# Editing a nanobody against a FAS1 domain-containing protein

The target is a FAS1 domain-containing protein from Ciona intestinalis, or possibly one domain of it.

Target sequence: MQRILDGDGDFTFFAPSNAAFERIPRHVRNRLFRKRQLLTRVIRFHLISGFSCSDKLQQRSYRHRTHLGGSVFTCPKKRGIFLGRKRKRLRAKVTESDIEASNGVIHAINNLLLPRKFKLLH

Starting nanobody binder, numbered sequentially along the chain: QVQLVESGGGSVQAGGSLRLSCAASGNTSPIYSMGWFRQGPGKEREGVASIFLLIGLAYYTDSVKGRFTISQDNAKNTIYLQMNSLKPEDTAMYFCAGVGGFEVRALNTGTMNYWGRGTQVTVSS

Backbone model:
Amino acid sequence: MQRILDGDGDFTFFAPSNAAFERIPRHVRNRLFRKRQLLTRVIRFHLISGFSCSDKLQQRSYRHRTHLGGSVFTCPKKRGIFLGRKRKRLRAKVTESDIEASNGVIHAINNLLLPRKFKLLH
Amino acid sequence: QVQLVESGGGSVQAGGSLRLSCAASGNTSPIYSMGWFRQGPGKEREGVASIFLLIGLAYYTDSVKGRFTISQDNAKNTIYLQMNSLKPEDTAMYFCAGVGGFEVRALNTGTMNYWGRGTQVTVSS
């Protein structure tokens, strides 16, 4: 746990807001908050290596490998930067960008990204 | 119930260092962020540093960036504040605080659910 952000590189965290958690089905939300290790793994799906400020993310679409494994996609659009697990299903939007943190940058997002096969996570 | 107990306060000369500790006990499972706040004489309580416990993500107020480091030891349910290059304006009562809900960036006094009693830090010129 302590070593997630203990590495050579910078990080980018797509931080879900409380509103993002309110938008998922209640049974999923209840499961996440009942199982702290499961929530930690889902949060790792929102964490990528490297310093990806909004200026970079606005230049083109990217596929990013996450700290849980698998990928998230970012896609610039006229109305902002959108994210999702699949290139064609960009269900989250950056609502506040370029929030400074130690060795990294944070972007607040308005929807939770659930990894593929979330039902199989323990 | 949750109890937060600070320790490590004291008096030092400017340029010195102190390390604060905050041990959390009781039912700490719903706490996802903890932080340090301070209140100087005649001033409002202000956020200093916070840590999002699930991934160790740290935030700092501008006046302490580069000088203070927040860290955690999850096995002991404890957070720390390493304070280096201390200045007289850092003199304050330092409080540990925790949020009983999901807050990643926890530097606002209004969102905190649990507070410690505080530990005094005094920095002389």

Every structure here, and every gain or loss in binding, is a computational estimate rather than a measurement.

## CDR2 and the neighbouring loops

Round 1 makes the binder edits F52I and L54I in CDR2. F52 rests on target F13, and L54 on the target's helical R36 and L39. Would this variant hurt the binder's predicted grip?

Result: Yes, it would weaken binding, so the starting design remains the current lead. I52 still meets target F13, while I54 trades target R36 for T40 and I43. Binder I55, F102 and V104 each lose hydrophobic contact, suggesting that the new shapes disturb their neighbours.

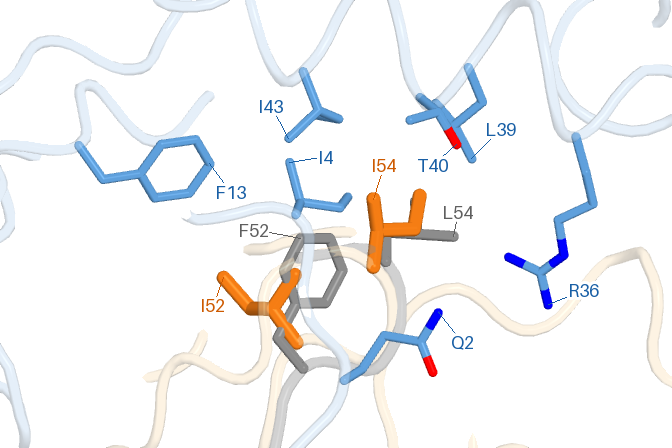
L54I and F52I near target F13, R36, L39, T40 and I43, with old side chains gray, new ones orange and target residues blue. Here and below, any dashes link polar atoms that lie close in one sampled model; some don't hold up in repeat predictions, and the text doesn't count them.

Round 2 combines I31E and Y32F in CDR1 with G56V. I31 makes a backbone hydrogen bond to target R36. Y32 hydrogen-bonds to the backbone of target F33 and lies against F33, R36 and L39, while G56 has no stable partner. What consequence is predicted for binding?

Result: It becomes much weaker, and the complex cannot be modelled reliably. Losing the tyrosine hydroxyl may matter, but the edits cannot be separated.

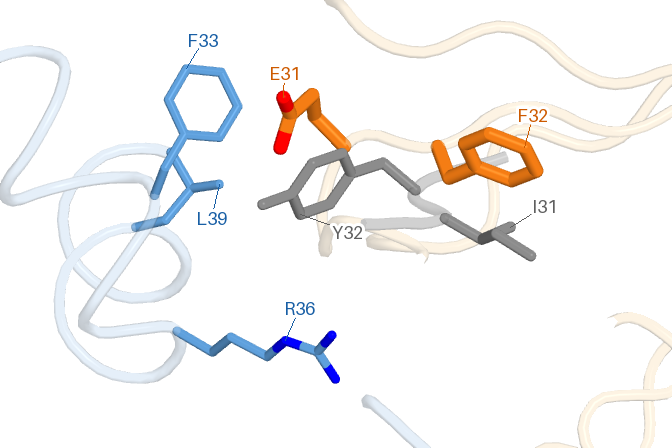
Y32F and I31E beside target F33, R36 and L39.

Round 3 tries I55V, L57Y and, in CDR3, E103L. I55 touches target F13 and I43, L57 covers the target's strand residues F11, F13 and I106, and E103 hydrogen-bonds to target N18. Is predicted binding better, or not?

Result: Not. It is far worse. V55 loses target I43, Y57 leaves target F11 and F13, and L103 only grazes target N18. The binder shifts, breaking CDR1's backbone bonds to target R36, perhaps because the resized CDR2 side chains no longer fit.

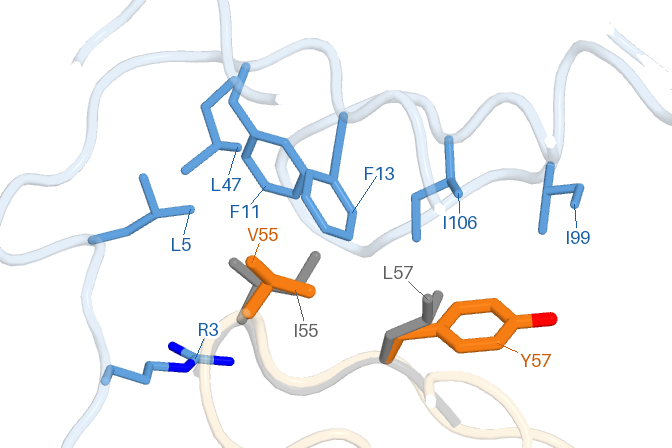
L57Y and I55V near target L5, F11, F13, I99 and I106, with the old binder laid onto the new pose.

Round 4 pairs I31R with I55L. I31 bonds through its backbone to target R36, and I55 sits on target F13 and I43. Judge this variant: does predicted binding drop?

Result: Yes, sharply. L55 additionally reaches target I4, L5 and L47, but the binder moves, and its S29, R31, Y32 and L54 all lose target R36. The extra packing seems not to repay that loss, and the two arginines may repel each other.

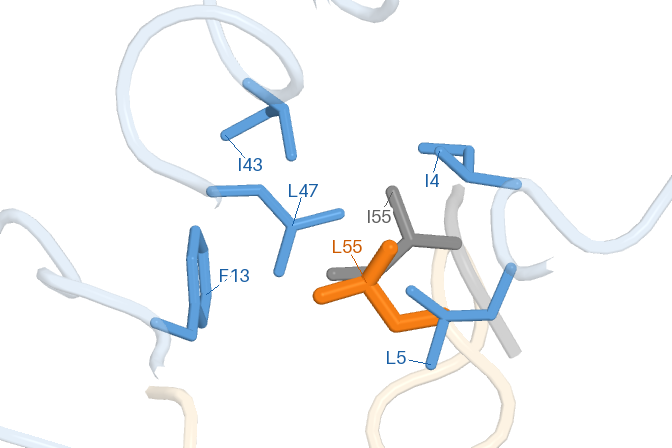
I55L among target I4, L5, F13, I43 and L47.

## CDR1 and the CDR2 backbone

Round 5 makes S29N and P30G. S29 has a backbone hydrogen bond to target R36, and P30 makes no lasting contact. Would this be considered affinity-maturing in the predictions?

Result: Yes, predicted affinity improves, and both edits enter the current lead. N29 keeps the bond and G30 gains no steady partner, so contacts do not explain the gain. Replacing a rigid proline may let the loop settle more easily.

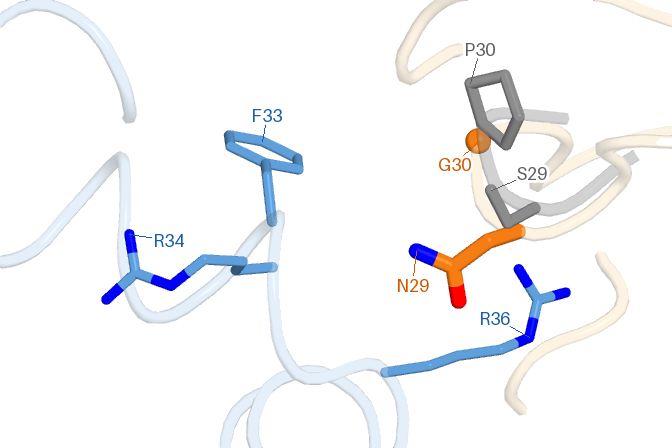
S29N and P30G near target F33, R34 and R36.

Round 6 tries L57V and A58I. In the current lead, L57 touches target L5, F11, F13 and I106, and the A58 backbone hydrogen-bonds to target S102, in a loop. Would this variant hurt the modelled grip?

Result: No, it would improve it, and both edits are kept. V57 retains only target F11 and I106, while I58 keeps the S102 bonds and adds a backbone bond to target N103. Valine and isoleucine branch at the beta carbon and favor an extended backbone, which may suit this pairing.

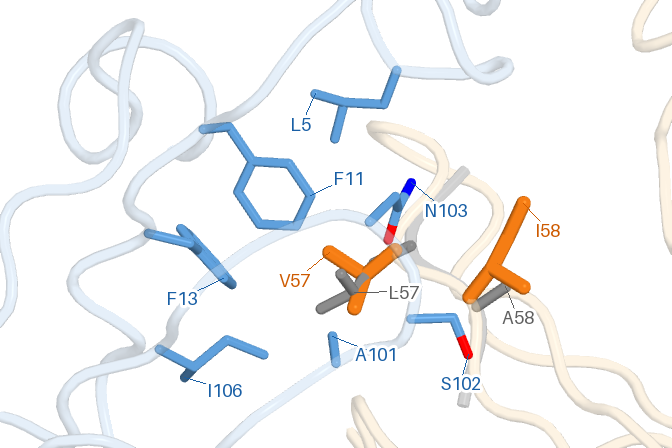
L57V and A58I beside target F11, S102, N103 and I106.

Round 7 combines G30D, Y32I and I55L. G30 brushes target R36, Y32 bonds to the target's F33 backbone and packs against F33, R36 and L39, and I55 now contacts target L5, F13, I43 and L47. What is the expected consequence for binding?

Result: It becomes much weaker. D30 just skims target F33, I32 cannot make the tyrosine's hydrogen bond, and L55 exchanges target L47 for I4. The binder slides toward the target's N-terminus and loses backbone bonds to target S102 and N103, a plausible cost.

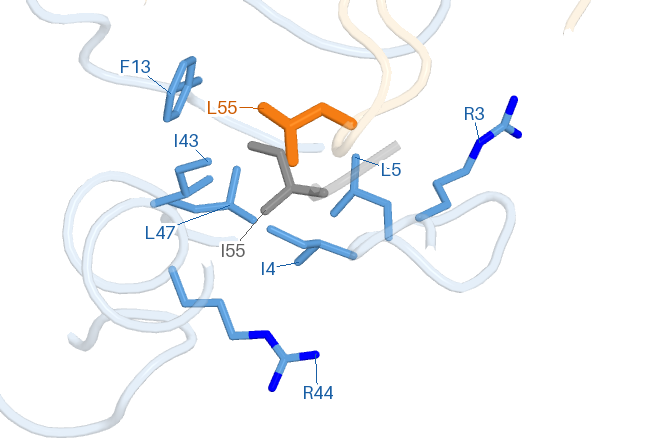
I55L near target I4, L5, F13, I43 and L47.

## The hydrophobic centre and its rim

Round 8 makes I55L, I58R and F102V. I55 lies among target L5, F13, I43 and L47, I58 bonds to the target's S102 and N103, and F102 in CDR3 presses on target F21, F33 and I43. Is modelled binding better, or not?

Result: Not. It is much worse. The binder is displaced and R58 loses steady contact. Neither L55 nor V102 reaches target I43, and V102 also leaves target F33. Backbone pairing and hydrophobic packing probably suffer together.

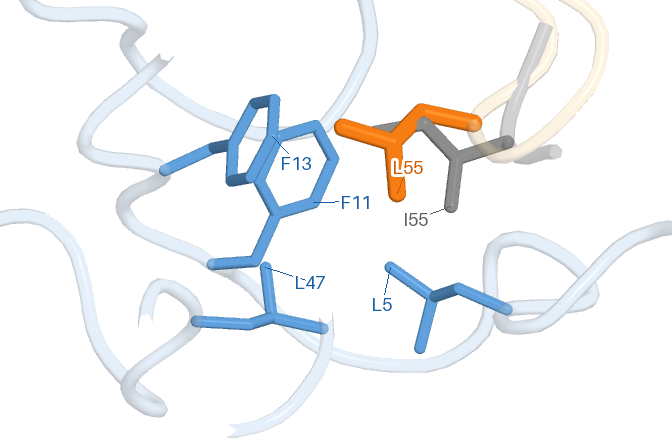
I55L near target L5, F11, F13 and L47, with the old binder laid onto the new pose.

Round 9 tries I55A and V104P. Both original residues touch target F13, and I55 also meets target L5, I43 and L47. Judge the pair: does computed binding drop?

Result: Yes, it drops. A55 keeps only target F13 and L47, and P104 has no consistent contact. Binder L54 and V57 pick up some packing, but the centre is probably left underfilled.

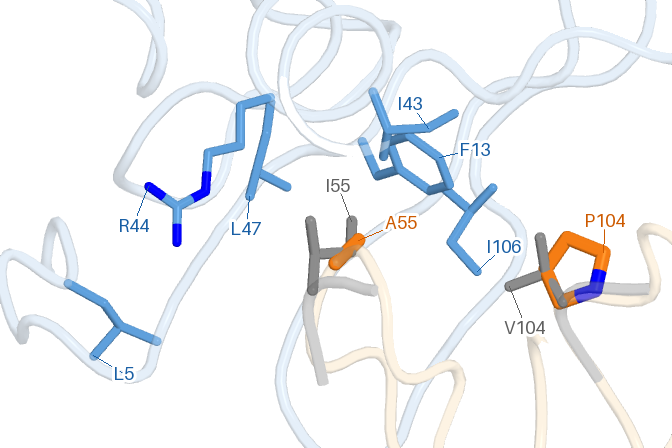
I55A and V104P around target L5, F13, I43 and L47.

Round 10 combines G30K, G56I and Y59F. G30 grazes target R36, the G56 backbone bonds to target N103, and Y59 rests on target A101. Would these edits be expected to mature affinity?

Result: Yes, predicted affinity rises, and all three join the current lead. K30 only brushes target F33 and R36, I56 preserves the backbone bond, and F59 spreads across target E100, A101 and I106. A ring without its hydroxyl may sit better on these strands, though the gain belongs to the set.

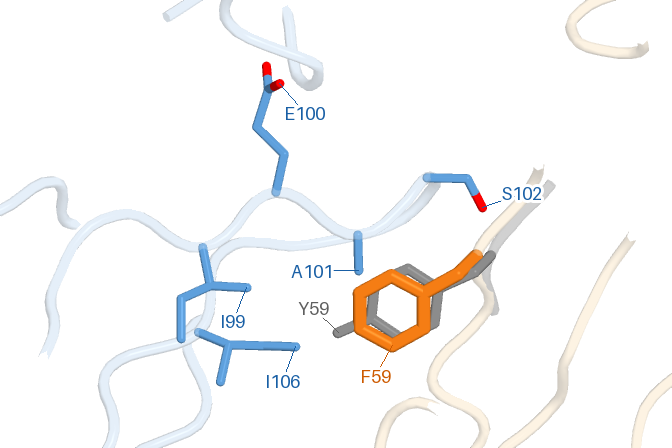
Y59F against target E100, A101 and I106.

Round 11 makes L54P, F59M and F102N. L54 contacts target R36 and L39, F59 covers target E100, A101 and I106, and F102 meets target F21, F33 and I43. Would this variant hurt the predicted grip?

Result: Yes, severely. P54 hardly reaches target T40 and R44, M59 keeps only target A101, and N102 loses target I43. Binder K65 and R105 form salt bridges with target E100 and E96, respectively, but these apparently cannot replace the hydrophobic packing.

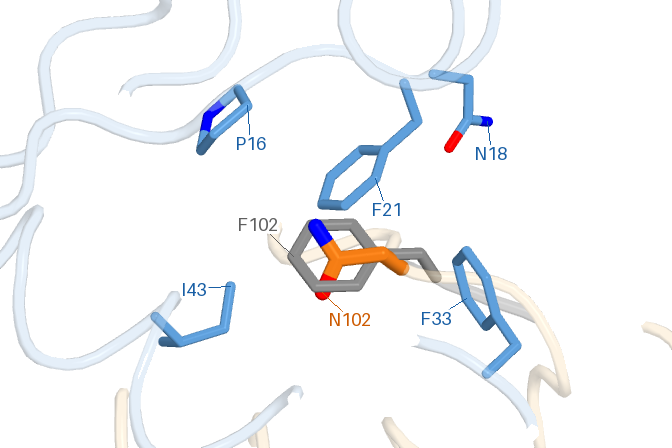
F102N near target F21, F33 and I43.

Round 12 pairs I31L with I55L. The I31 backbone bonds to target R36, and I55 now sits against target F13, I43 and L47. What consequence should these isomer swaps have for modelled binding?

Result: It becomes far weaker. Both leucines keep the same partners, so the contacts offer no explanation. Isoleucine's branching may matter at either site.

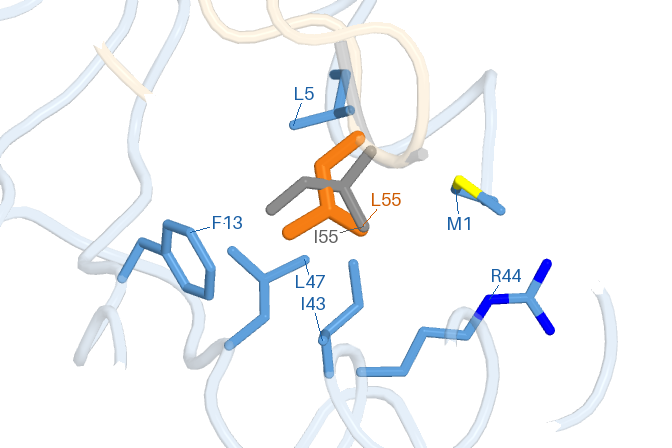
I55L among target F13, I43 and L47.

## Aromatic contacts and polar neighbours

Round 13 tries Y32R and F102Q. Y32 bonds to the target's F33 backbone and lies on F33 and L39, while F102 packs against target F21, F33 and I43. Is predicted binding better, or not?

Result: Not. It is far worse, and no dependable placement of the binder emerges. Flexible polar side chains are probably poor substitutes for rings on these hydrophobic helical residues.

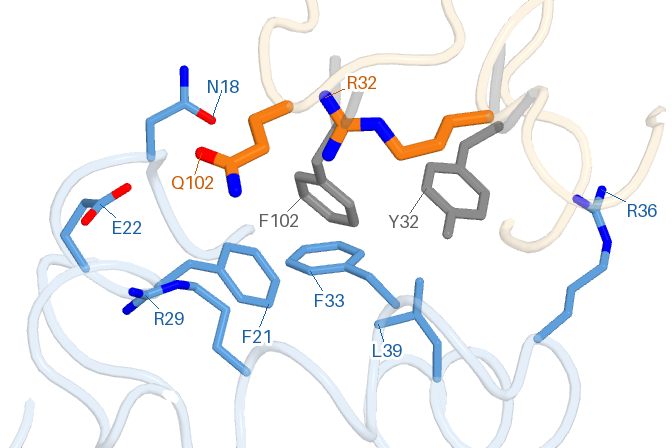
Y32R and F102Q near target F21, F33, R36 and L39, with the variant laid onto the earlier design's pose.

Round 14 makes F52L and E103L. F52 rests on target F13, and E103 now only skims target N18. Judge this variant: does expected binding drop?

Result: Yes, steeply. L52 still touches target F13, and L103 has no stable contact. As in round 1, binder F102 loses target F33 and binder V104 loses target F13, suggesting that the F52 ring helps position CDR3.

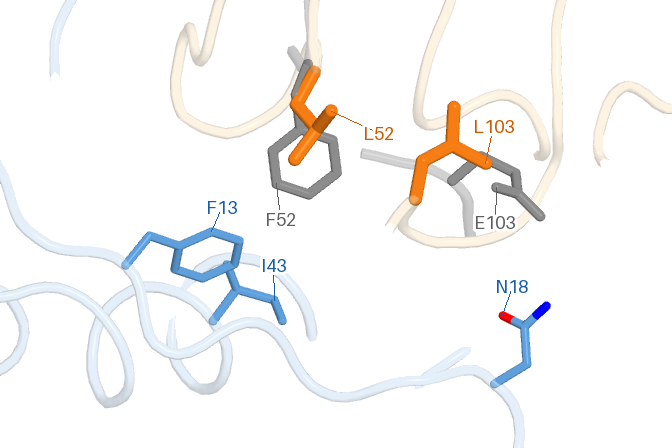
F52L and E103L near target F13, N18 and I43.

Round 15 combines N29Y and F59I. The N29 backbone bonds to target R36, and F59 spans target E100, A101 and I106. Would the predictions count this as affinity-maturing?

Result: No, predicted affinity erodes greatly. Y29 keeps its bond, but I59 loses target E100 and binder I58 loses its bond to target N103. The salt bridges of round 11 return. A flat ring at 59 may support the neighbouring backbone, though these changes only partly explain so large a fall.

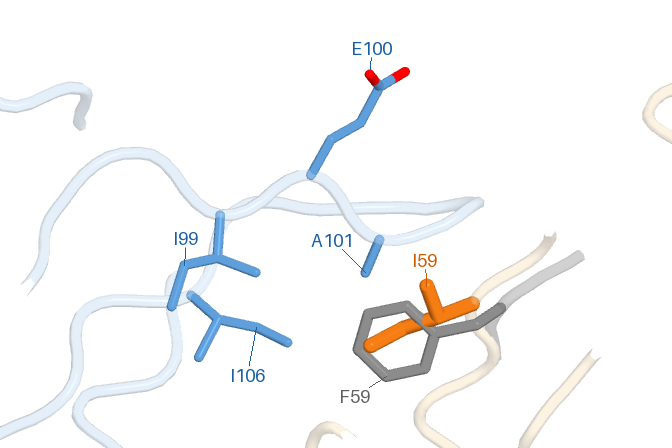
F59I beside target E100, A101 and I106.

Round 16 tries V57D and I58S. V57 touches target F11 and I106, while I58 lies against target S102 and bonds through its backbone to S102 and N103. Would this variant hurt the computed grip?

Result: Yes, it would weaken it greatly, leaving the bound arrangement uncertain. Aspartate would put a charge against a nonpolar surface, and serine may hold the backbone less firmly.

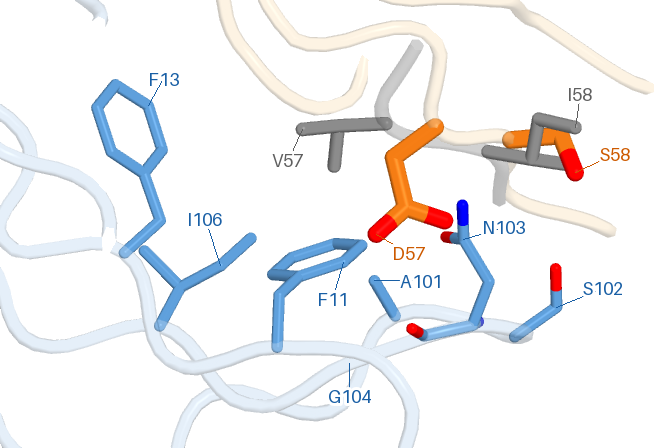
V57D and I58S near target F11, S102, N103 and I106, with the variant laid onto the earlier design's pose.

Round 17 makes L54D and V104F. L54 leans on target R36 and L39, and V104 on target F13. What consequence is predicted for binding?

Result: It becomes much weaker. D54 forms a salt bridge with target R36 and a hydrogen bond to target T40, but gives up L39. F104 leaves target F13 for A15, I99, I106 and A108. Stripping water from the aspartate and accommodating the ring may cost more than the new contacts return.

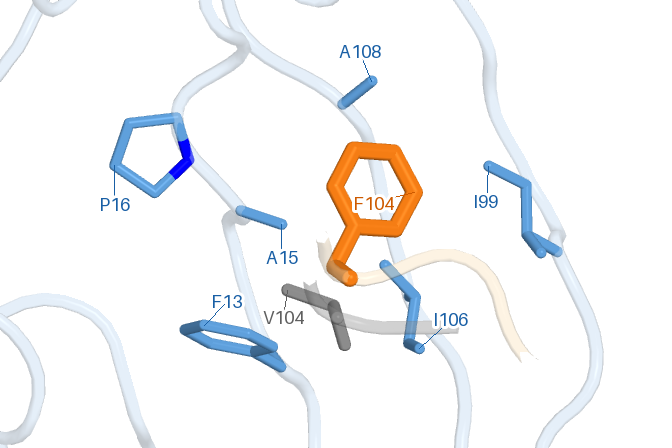
V104F near target F13, A15, I99, I106 and A108.

## What this target wants from a binder

The best design is the lead from round 10. It carries S29N, P30K, G56I, L57V, A58I and Y59F, has a confidently modelled interface, and is predicted to bind far better than the start.

Final sequence: QVQLVESGGGSVQAGGSLRLSCAASGNTNKIYSMGWFRQGPGKEREGVASIFLLIIVIFYTDSVKGRFTISQDNAKNTIYLQMNSLKPEDTAMYFCAGVGGFEVRALNTGTMNYWGRGTQVTVSS

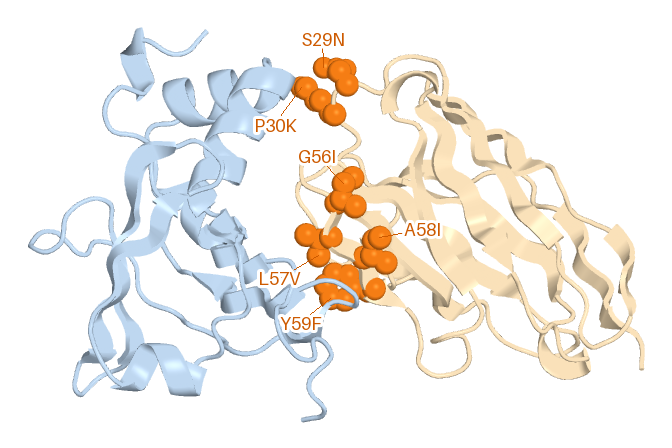
The whole final complex, with the target pale blue, the binder pale orange and side chains that differ from the start as orange spheres.

Because every edit came with others, the preferences at single positions are inferences. At the centre, the predictions favor closely fitted hydrophobic side chains: binder F52 and V104 on target F13, and binder I55 on target F13, I43 and L47. On the target's helices, they favor binder L54 against R36 and L39, the binder's F102 ring against F21, F33 and I43, and binder Y32 bonded to the F33 backbone. Binder N29 and I31 hold target R36 through their backbones.

Along the other edge, they favor beta-branched residues at binder 56 to 58, with V57 on target F11 and I106 and the flanking backbone bonded to target S102 and N103. Binder 59 does best as a phenylalanine over target E100, A101 and I106.

The predictions argue against polar or charged replacements at the hydrophobic contacts, removing the rings at binder 32, 52, 59 or 102, and replacing binder I31 or I55, even with leucine. Added salt bridges and wider contact are not expected to compensate for disturbing this fit.